Fitting a nanobody to the helices of a DinB-like protein

A helical surface that mixes greasy and charged side chains poses a chemical problem: a binder must cover the nonpolar atoms without stranding charges away from water. Here that surface belongs to a DinB-like domain-containing protein from Christiangramia, and the binder is a nanobody. Nothing was measured experimentally; all structures and binding effects are computational predictions.

Target sequence: MKNRTENIIKSLSEVFEGEPWYGDSVMRKLENVPYVIGYKTCNPESHSAAQIVGHLIAWKTFAIEKLKCNDEFSIEIDTEKDWPDIKVHTQEEWEALKRKLVAAQSEIYKCLNKKEDDSYLEEKVNGKDYDFYSLLNGVIQHDIYHLGQIGLIESQLKKKEMNPGIFRD

Starting nanobody, numbered sequentially rather than by an antibody scheme: EVQLQASGGGLVQAGGSLRLSCAASRSPLLFLQTGWYRQAPGKQRELVASIDLDGNTKYPDSVKGRFAISRDNAENTVYLQMNSLKPEDTAVYYCNTIGVTGKEFWGQGTQVTVSS

The two are predicted to dock like this:
Amino acid sequence: MKNRTENIIKSLSEVFEGEPWYGDSVMRKLENVPYVIGYKTCNPESHSAAQIVGHLIAWKTFAIEKLKCNDEFSIEIDTEKDWPDIKVHTQEEWEALKRKLVAAQSEIYKCLNKKEDDSYLEEKVNGKDYDFYSLLNGVIQHDIYHLGQIGLIESQLKKKEMNPGIFRD
Amino acid sequence: EVQLQASGGGLVQAGGSLRLSCAASRSPLLFLQTGWYRQAPGKQRELVASIDLDGNTKYPDSVKGRFAISRDNAENTVYLQMNSLKPEDTAVYYCNTIGVTGKEFWGQGTQVTVSS
Repeated sequence: MKNRTENIIKSLSEVFEGEPWYGDSVMRKLENVPYVIGYKTCNPESHSAAQIVGHLIAWKTFAIEKLKCNDEFSIEIDTEKDWPDIKVHTQEEWEALKRKLVAAQSEIYKCLNKKEDDSYLEEKVNGKDYDFYSLLNGVIQHDIYHLGQIGLIESQLKKKEMNPGIFRD
Repeated sequence: EVQLQASGGGLVQAGGSLRLSCAASRSPLLFLQTGWYRQAPGKQRELVASIDLDGNTKYPDSVKGRFAISRDNAENTVYLQMNSLKPEDTAVYYCNTIGVTGKEFWGQGTQVTVSS
């Protein structure tokens, strides 16, 4: 019986590429972010949409490695592994980054589809104080959290491009 | 769900060209693989072209060098360019995608008829 795993896949899919009740999925939003906005920041201390996508890939990769029992894999907060140095200077580089995000999501589904039942959900993630149920719920929440940030970045940068006199810097 | 619309079929003389289109309701970025298949009367459906998420293509020997698959993410469309058509290429052509979850989606067929 995999009822809990199937519900998690449904939630992951709805948030990432589906039609969530609250509006755009992650991929629907990213499809509408042009590359010229994707690499820009609203200020020097904030992350670009591209940097956020790299960050999402990193933590989906963490989930994948833990699901595959690769116990040596880790990500240290505020390091290059947490926030990869993302360089997007062309439309093709932006598209390639989005393809990496889709590939990471697909690999999560593959890992979950290989599970025989829900028992793994109560197992502790190696090196952490939480179980796989919490990890996967966290991946869903992480997508929603950063989707909101990407939406705000897009809105603010489009206003600067349409009304440059309003944003005096 | 994903909806696929195949078009561009028709009647063409041997040696001619056709371009099939598969319009999707979602960006091809969400497809791990898109493929074109064909089925002639009394025969099994066979793959004639595929393109994966990274852009890698595959073709069977029967069409290699004559058919080319490509995609246009801005138009949500995958194309099959068919050149040097032969009567043996006569079939109903179907497009198919494999979504990010592994689910398979099929379009309605479009008839291609190659006359001698």

The target offers nonpolar surface at Phe16, Met27, Val102, Ala103 and Tyr109, among acids (Glu17, Glu31, Glu95) and bases (Lys98, Arg99, Lys110). The nanobody meets it with three loops: CDR1 (including positions 26 to 32), CDR2 (53 to 56) and CDR3 (99 to 102). Changes are always to the nanobody, and the residues it touches are the target's. Each variant is built on and compared with the baseline, the best design so far.

Consider first Gly99 to Asp, Val100 to Ile and Gly102 to Asn. Neither glycine has a steady contact, while Val100 rests against the target's Val102, Gln105, Ser106 and Tyr109, with a backbone hydrogen bond to Ser106. Predicted affinity rises, and this variant becomes the baseline. Ile100 keeps those contacts and also reaches Phe16 and Glu17, Asn102 meets Lys110, and Asp99 finds no steady partner. The nanobody's Arg26 also no longer sits near the target's like-charged Arg28. Isoleucine's extra carbon plausibly fills spare room, though the three changes share the credit.

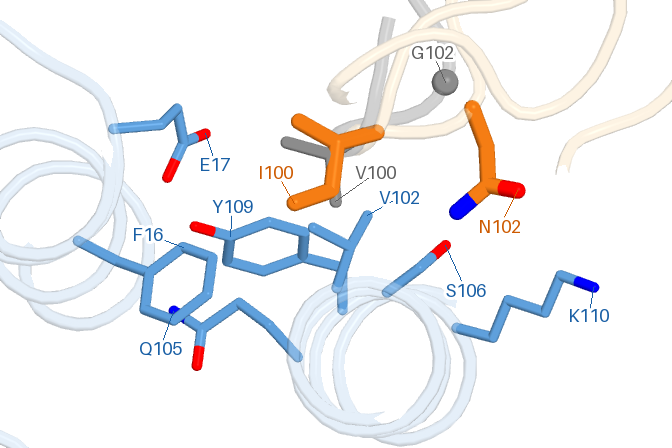
Val100 to Ile and Gly102 to Asn near the target's Phe16, Glu17, Tyr109 and Lys110, with old side chains gray, new ones orange and target residues blue. Dashes in these pictures mark polar contacts in a single prediction; a bond that most other predictions lack is treated as absent in the text.

The next variant combines Leu30 to Phe with Leu53 to Gly. Leu30 touches Glu17 and Met27; Leu53 covers the target's Arg99, Val102 and Ala103 and hydrogen-bonds to Arg99 through its backbone. The model says the interface is greatly weakened, and it finds no reliable placement. Glycine probably leaves a nonpolar patch uncovered, and the ring may also fit poorly.

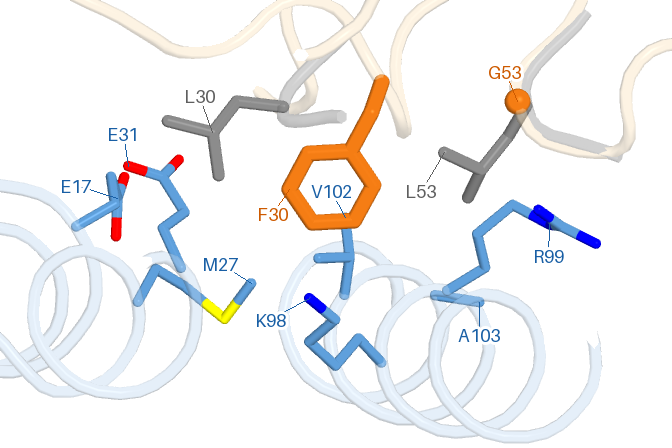
Leu30 to Phe and Leu53 to Gly, overlaid on the baseline pose, near the target's Glu17, Met27, Arg99 and Val102.

Ser27 to Lys comes with Ile100 to Tyr. Ser27 hydrogen-bonds to Glu31, and Ile100 sits among Phe16, Val102 and Tyr109 of the target. This variant is predicted to bind far less strongly than the baseline, with no dependable pose. Lysine could in principle pair with the glutamate, so the bulky tyrosine is the likelier problem.

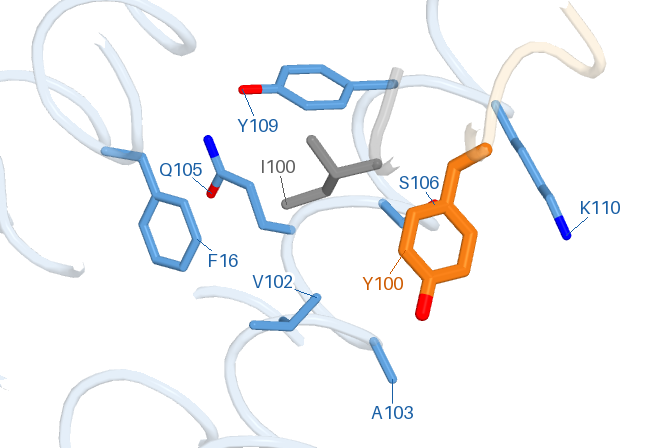
Ile100 to Tyr, overlaid on the baseline pose, among the target's Phe16, Val102, Ser106 and Tyr109.

Now take Asp54 to Tyr and Thr101 to Val. Asp54 grazes the target's Arg99, and Thr101 leans on Tyr109. The pair seems to hurt predicted binding badly. Tyr54 only brushes Ala103, Val101 stays on Tyr109, and the nanobody's Leu29 loses Met27. Removing an acid beside an arginine may matter, but these modest shifts do not explain so large a drop.

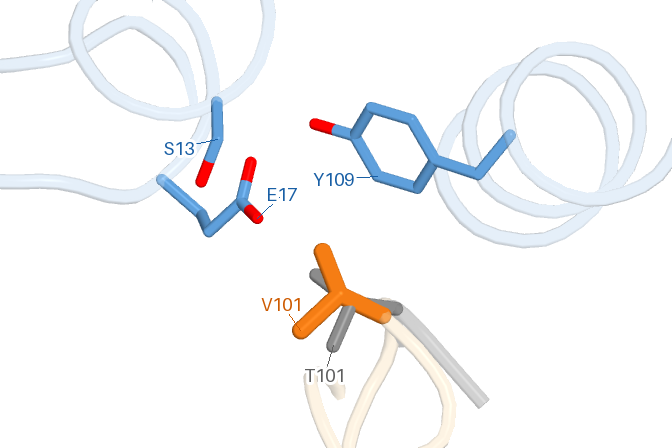
Thr101 to Val beside the target's Ser13, Glu17 and Tyr109.

Consider Arg26 to Gly, Leu29 to Ile and Leu32 to Gln, all in CDR1. Arg26 hydrogen-bonds to the backbone of Glu17, Leu29 lies against the target's Met27, Lys98 and Arg99, and Leu32 touches Ser106. Computed affinity falls sharply, and the binding position is uncertain. Glycine cannot supply the side-chain hydrogen bond, and the other changes may reshape the loop.

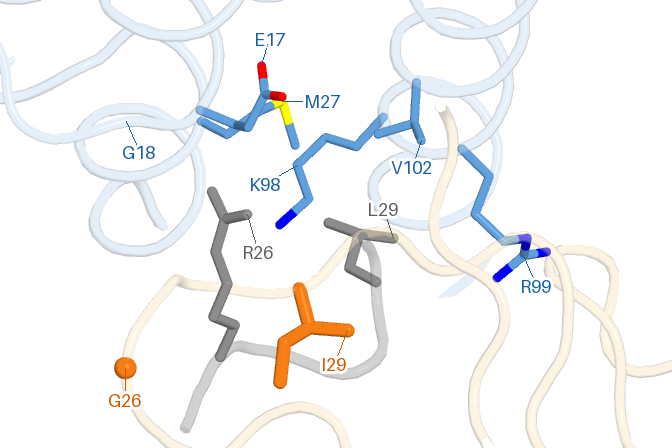
Leu29 to Ile and Arg26 to Gly, overlaid on the baseline pose, near the target's Glu17, Met27, Lys98 and Arg99.

Leu53 to His and Ile100 to Met alter two residues that both touch the target's Val102. The model predicts a much weaker interface and settles on no arrangement. Histidine is more polar than leucine and methionine more flexible than isoleucine, so either could loosen the packing.

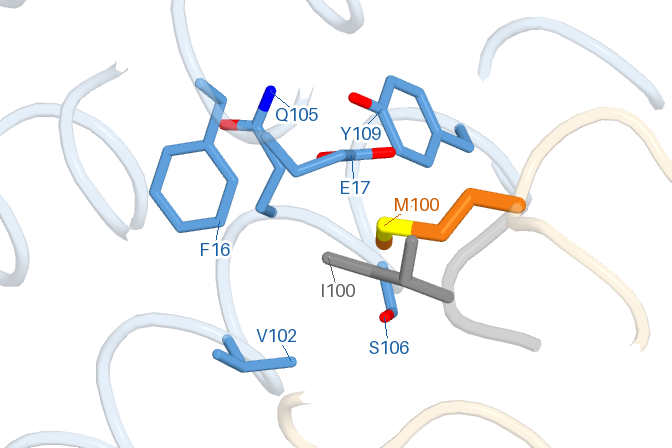
Ile100 to Met among the target's Phe16, Val102, Ser106 and Tyr109.

Leu29 to Ile returns, with Asn56 to Asp and Asn102 to Gly. Leu29 touches the target's Met27, Lys98 and Arg99, Asn56 has no steady partner, and Asn102 meets Lys110. Binding is computed to be far below the baseline's, without a trustworthy pose. Glycine removes the side chain that reached Lys110, and isoleucine's branch near the backbone may sit awkwardly in CDR1.

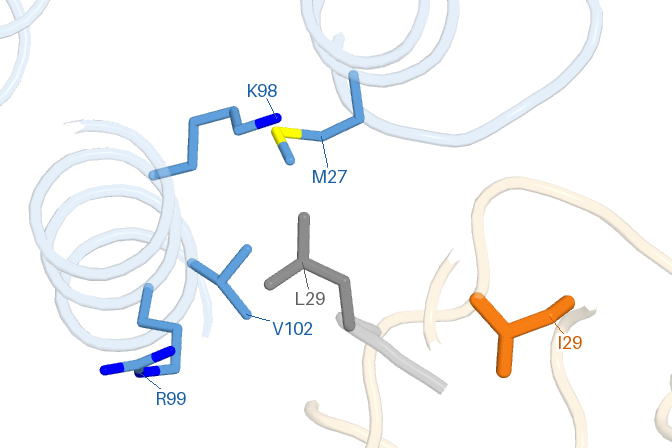
Leu29 to Ile, overlaid on the baseline pose, beside the target's Met27, Lys98, Arg99 and Val102.

Leu30 to Ser and Ile100 to Lys replace nonpolar side chains that touch Glu17 and, respectively, Met27 and Phe16. Together they appear very damaging to predicted binding, and no convincing complex emerges. Serine offers little to pack with, and lysine would probably have to bury its charge.

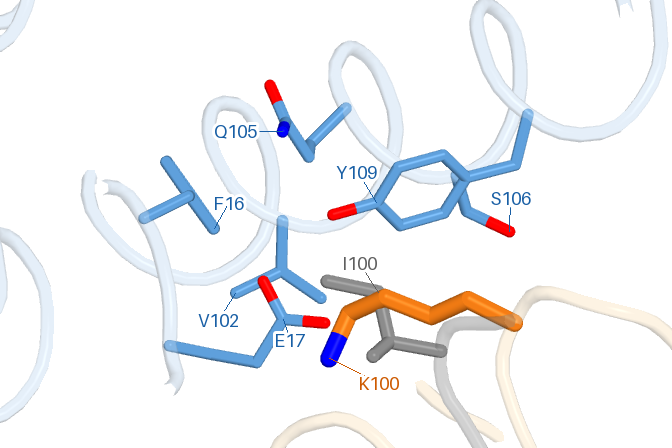
Ile100 to Lys, overlaid on the baseline pose, among the target's Phe16, Glu17, Val102 and Tyr109.

Consider Ser27 to Leu, at the hydrogen bond to Glu31, and Ile100 to Leu, in the hollow between Phe16 and Tyr109. Expected affinity drops steeply, leaving the pose unresolved. Leu27 has no hydroxyl to offer the glutamate. Leucine matches isoleucine in size but branches farther out, so shape may also count at position 100.

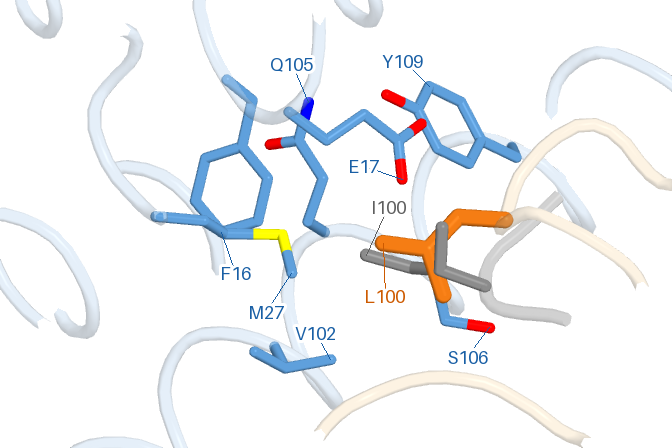
Ile100 to Leu among the target's Phe16, Glu17, Val102 and Tyr109.

Leu29 to His and Asn102 to Asp change the residues facing the target's Met27, Lys98 and Arg99 at one end and Lys110 at the other. The model says the interface weakens. His29 instead touches and hydrogen-bonds to Glu31, Asp102 has no steady contact, and the nanobody's Leu53 loses its packing against Arg99. One new hydrogen bond apparently does not repay these losses, and an acid near a lysine does not guarantee a salt bridge.

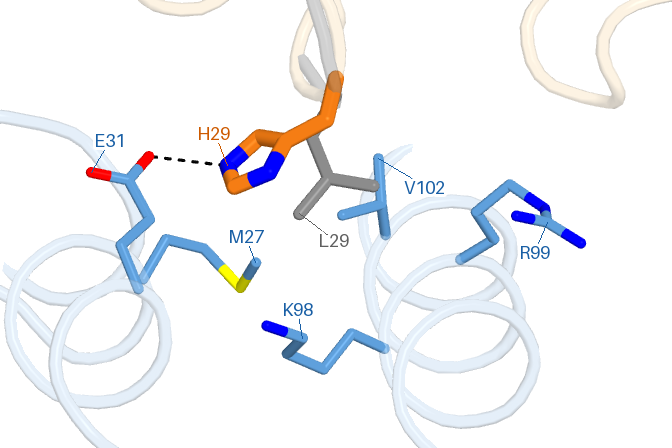
Leu29 to His near the target's Met27, Glu31, Lys98 and Arg99.

Next come Leu32 to Pro and Asp54 to Glu. Leu32 rests on Ser106, and Asp54 is just within reach of the target's Arg99. The variant is predicted to bind far more weakly, in no well-defined position. Glutamate preserves the charge, so suspicion falls on proline, which restricts the backbone and could distort CDR1.

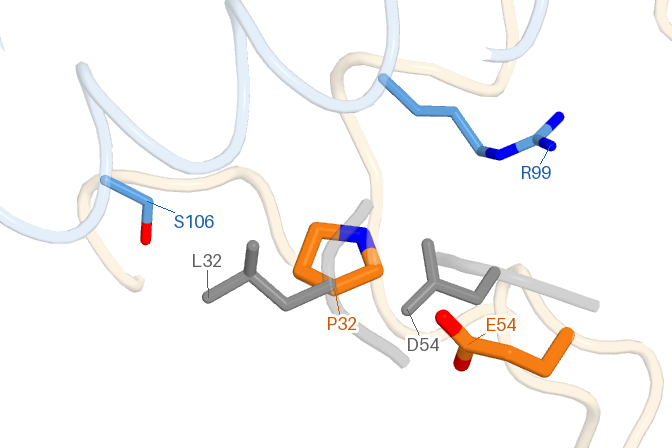
Leu32 to Pro and Asp54 to Glu beside the target's Arg99 and Ser106.

Ile100 to Leu is now paired with Asn102 to Asp, replacing the residues that meet Phe16 and Tyr109, and Lys110, respectively. The pair seems to cost a great deal of predicted binding, and the docking is unreliable. Both swaps preserve size, which suggests that branching or charge matters in this loop.

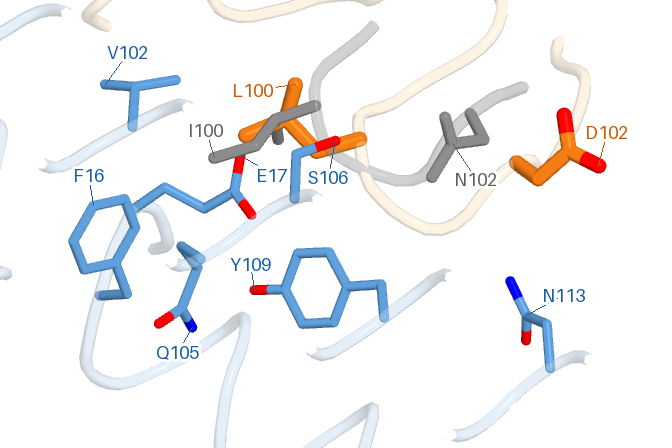
Ile100 to Leu and Asn102 to Asp near the target's Phe16, Ser106, Tyr109 and Asn113.

Consider Pro28 to Leu and Thr101 to Gln. Pro28 has no steady contact, and Thr101 lies against Tyr109. Predicted affinity goes up, and both changes enter the baseline. Gln101 keeps Tyr109 and adds a hydrogen bond to Ser13, presumably because its longer side chain carries an amide far enough. Leu28 has no steady contact either, though it might help by relaxing the loop.

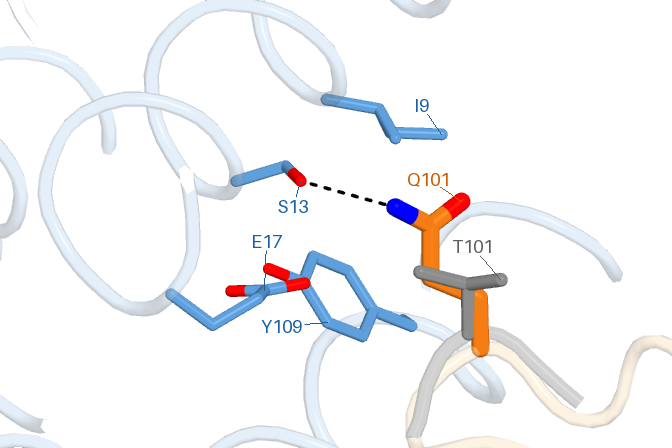
Thr101 to Gln beside the target's Ile9, Ser13, Glu17 and Tyr109.

Leu29 to Arg comes with Leu32 to Met. Leu29 lies on the target's Met27, Lys98 and Arg99, and Leu32 on Ser106. The model says the interface strengthens, making this the baseline. Arg29 trades the old packing for a salt bridge with Glu95, despite the like charge of nearby Lys98. Met32 stays on Ser106, and the nanobody's Asn102 gains a hydrogen bond to that serine's backbone. Arginine's reach to the acid may be what pays, although methionine could contribute.

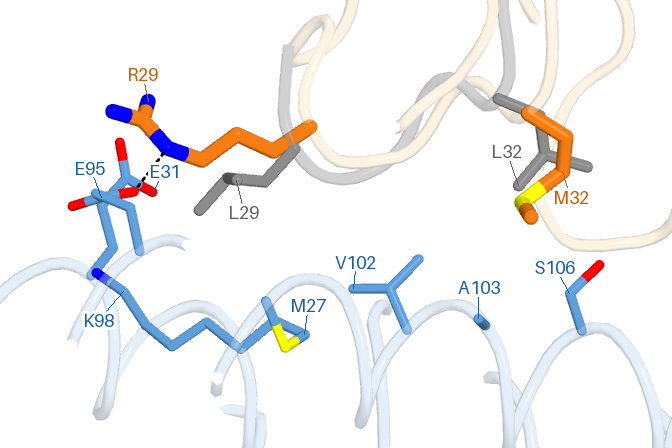
Leu29 to Arg and Leu32 to Met near the target's Met27, Glu95, Lys98 and Ser106.

Met32 to Leu and Gln101 to Thr restore two starting residues. Met32 touches Ser106, while Gln101 touches Tyr109 and hydrogen-bonds to Ser13. This variant is computed to bind less strongly than the baseline. Leu32 and Thr101 keep the packing partners, but the Ser13 bond disappears. That supports a role for glutamine without separating it from methionine's.

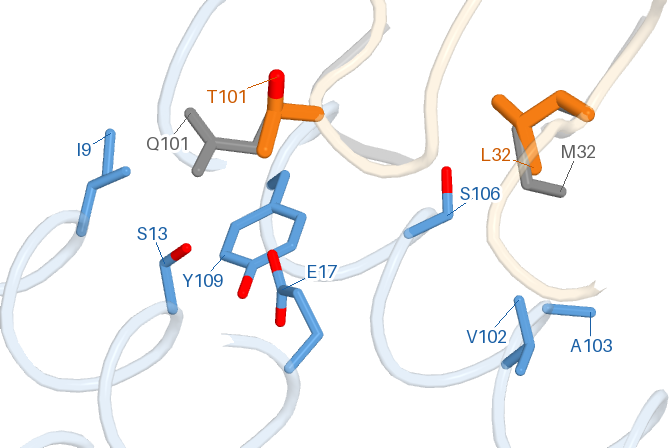
Gln101 to Thr and Met32 to Leu near the target's Ser13, Ser106 and Tyr109.

Now take Met32 to Tyr, Asp54 to Trp and Ile100 to Gln. Met32 rests on Ser106, Asp54 by now forms a salt bridge with the target's Arg99, and Ile100 occupies its hollow. Predicted binding appears to suffer heavily, and no pose is credible. The variant removes a charge pair, adds two large rings and puts an amide against nonpolar surface, any of which could be responsible.

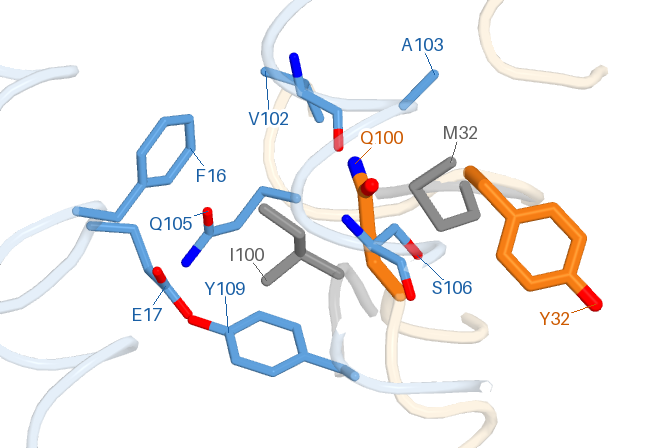
Ile100 to Gln and Met32 to Tyr, overlaid on the baseline pose, near the target's Phe16, Val102, Ser106 and Tyr109.

Consider Leu30 to Phe with Ile100 to Leu. In this baseline Leu30 touches only Glu17, which Ile100 also reaches from its hollow. Predicted affinity is much lower. Phe30 adds Met27, while Leu100 loses Glu17 but keeps its other contacts. Elsewhere, the nanobody's Leu53 leaves Ala103, and its Asn102 loses its hydrogen bonds to Ser106. The new shapes may shift the binder enough to spoil contacts some distance away.

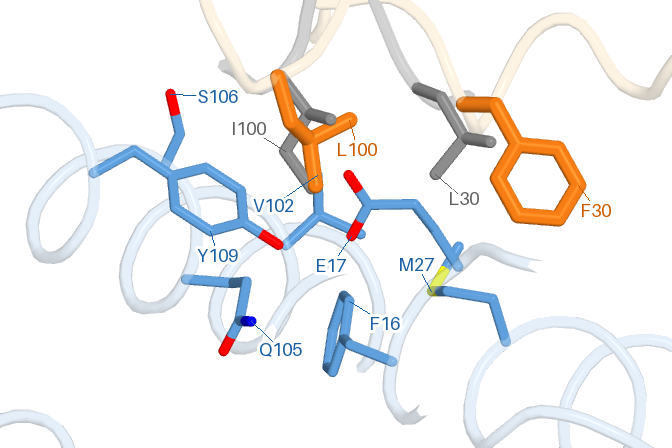
Ile100 to Leu and Leu30 to Phe near the target's Phe16, Glu17, Met27 and Tyr109.

The best design overall is the baseline formed by Leu29 to Arg and Leu32 to Met, which also carries Leu28, Asp99, Ile100, Gln101 and Asn102. It is predicted to bind far better than the starting nanobody, with a confidently modelled interface.

Final sequence: EVQLQASGGGLVQAGGSLRLSCAASRSLRLFMQTGWYRQAPGKQRELVASIDLDGNTKYPDSVKGRFAISRDNAENTVYLQMNSLKPEDTAVYYCNTIDIQNKEFWGQGTQVTVSS

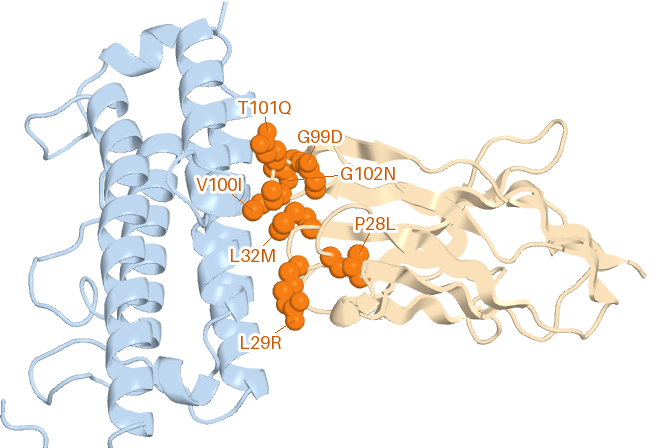
The final complex, with the target pale blue, the nanobody pale orange and side chains that differ from the start as orange spheres.

The predictions favor a compact nonpolar center with polar partners around it. At nanobody position 100, they favor isoleucine, branched near the backbone, filling the hollow by the target's Phe16, Val102 and Tyr109 while its backbone bonds to Ser106. They favor leucine at 53 over the target's Val102 and Ala103, leucine at 30 against Glu17, and methionine at 32 against Ser106. Around these, the binder's Arg26 bonds to the Glu17 backbone, Arg29 pairs with Glu95, Asp54 pairs with Arg99, Gln101 reaches Ser13, and Asn102 meets Ser106 and Lys110.

The predictions argue against aromatic, polar or differently shaped replacements for Ile100, and against rings at binder positions 30 and 54, proline at 32, aspartate at 102 and the loss of Leu53. Every variant combines several changes, so these preferences are inferences rather than isolated effects.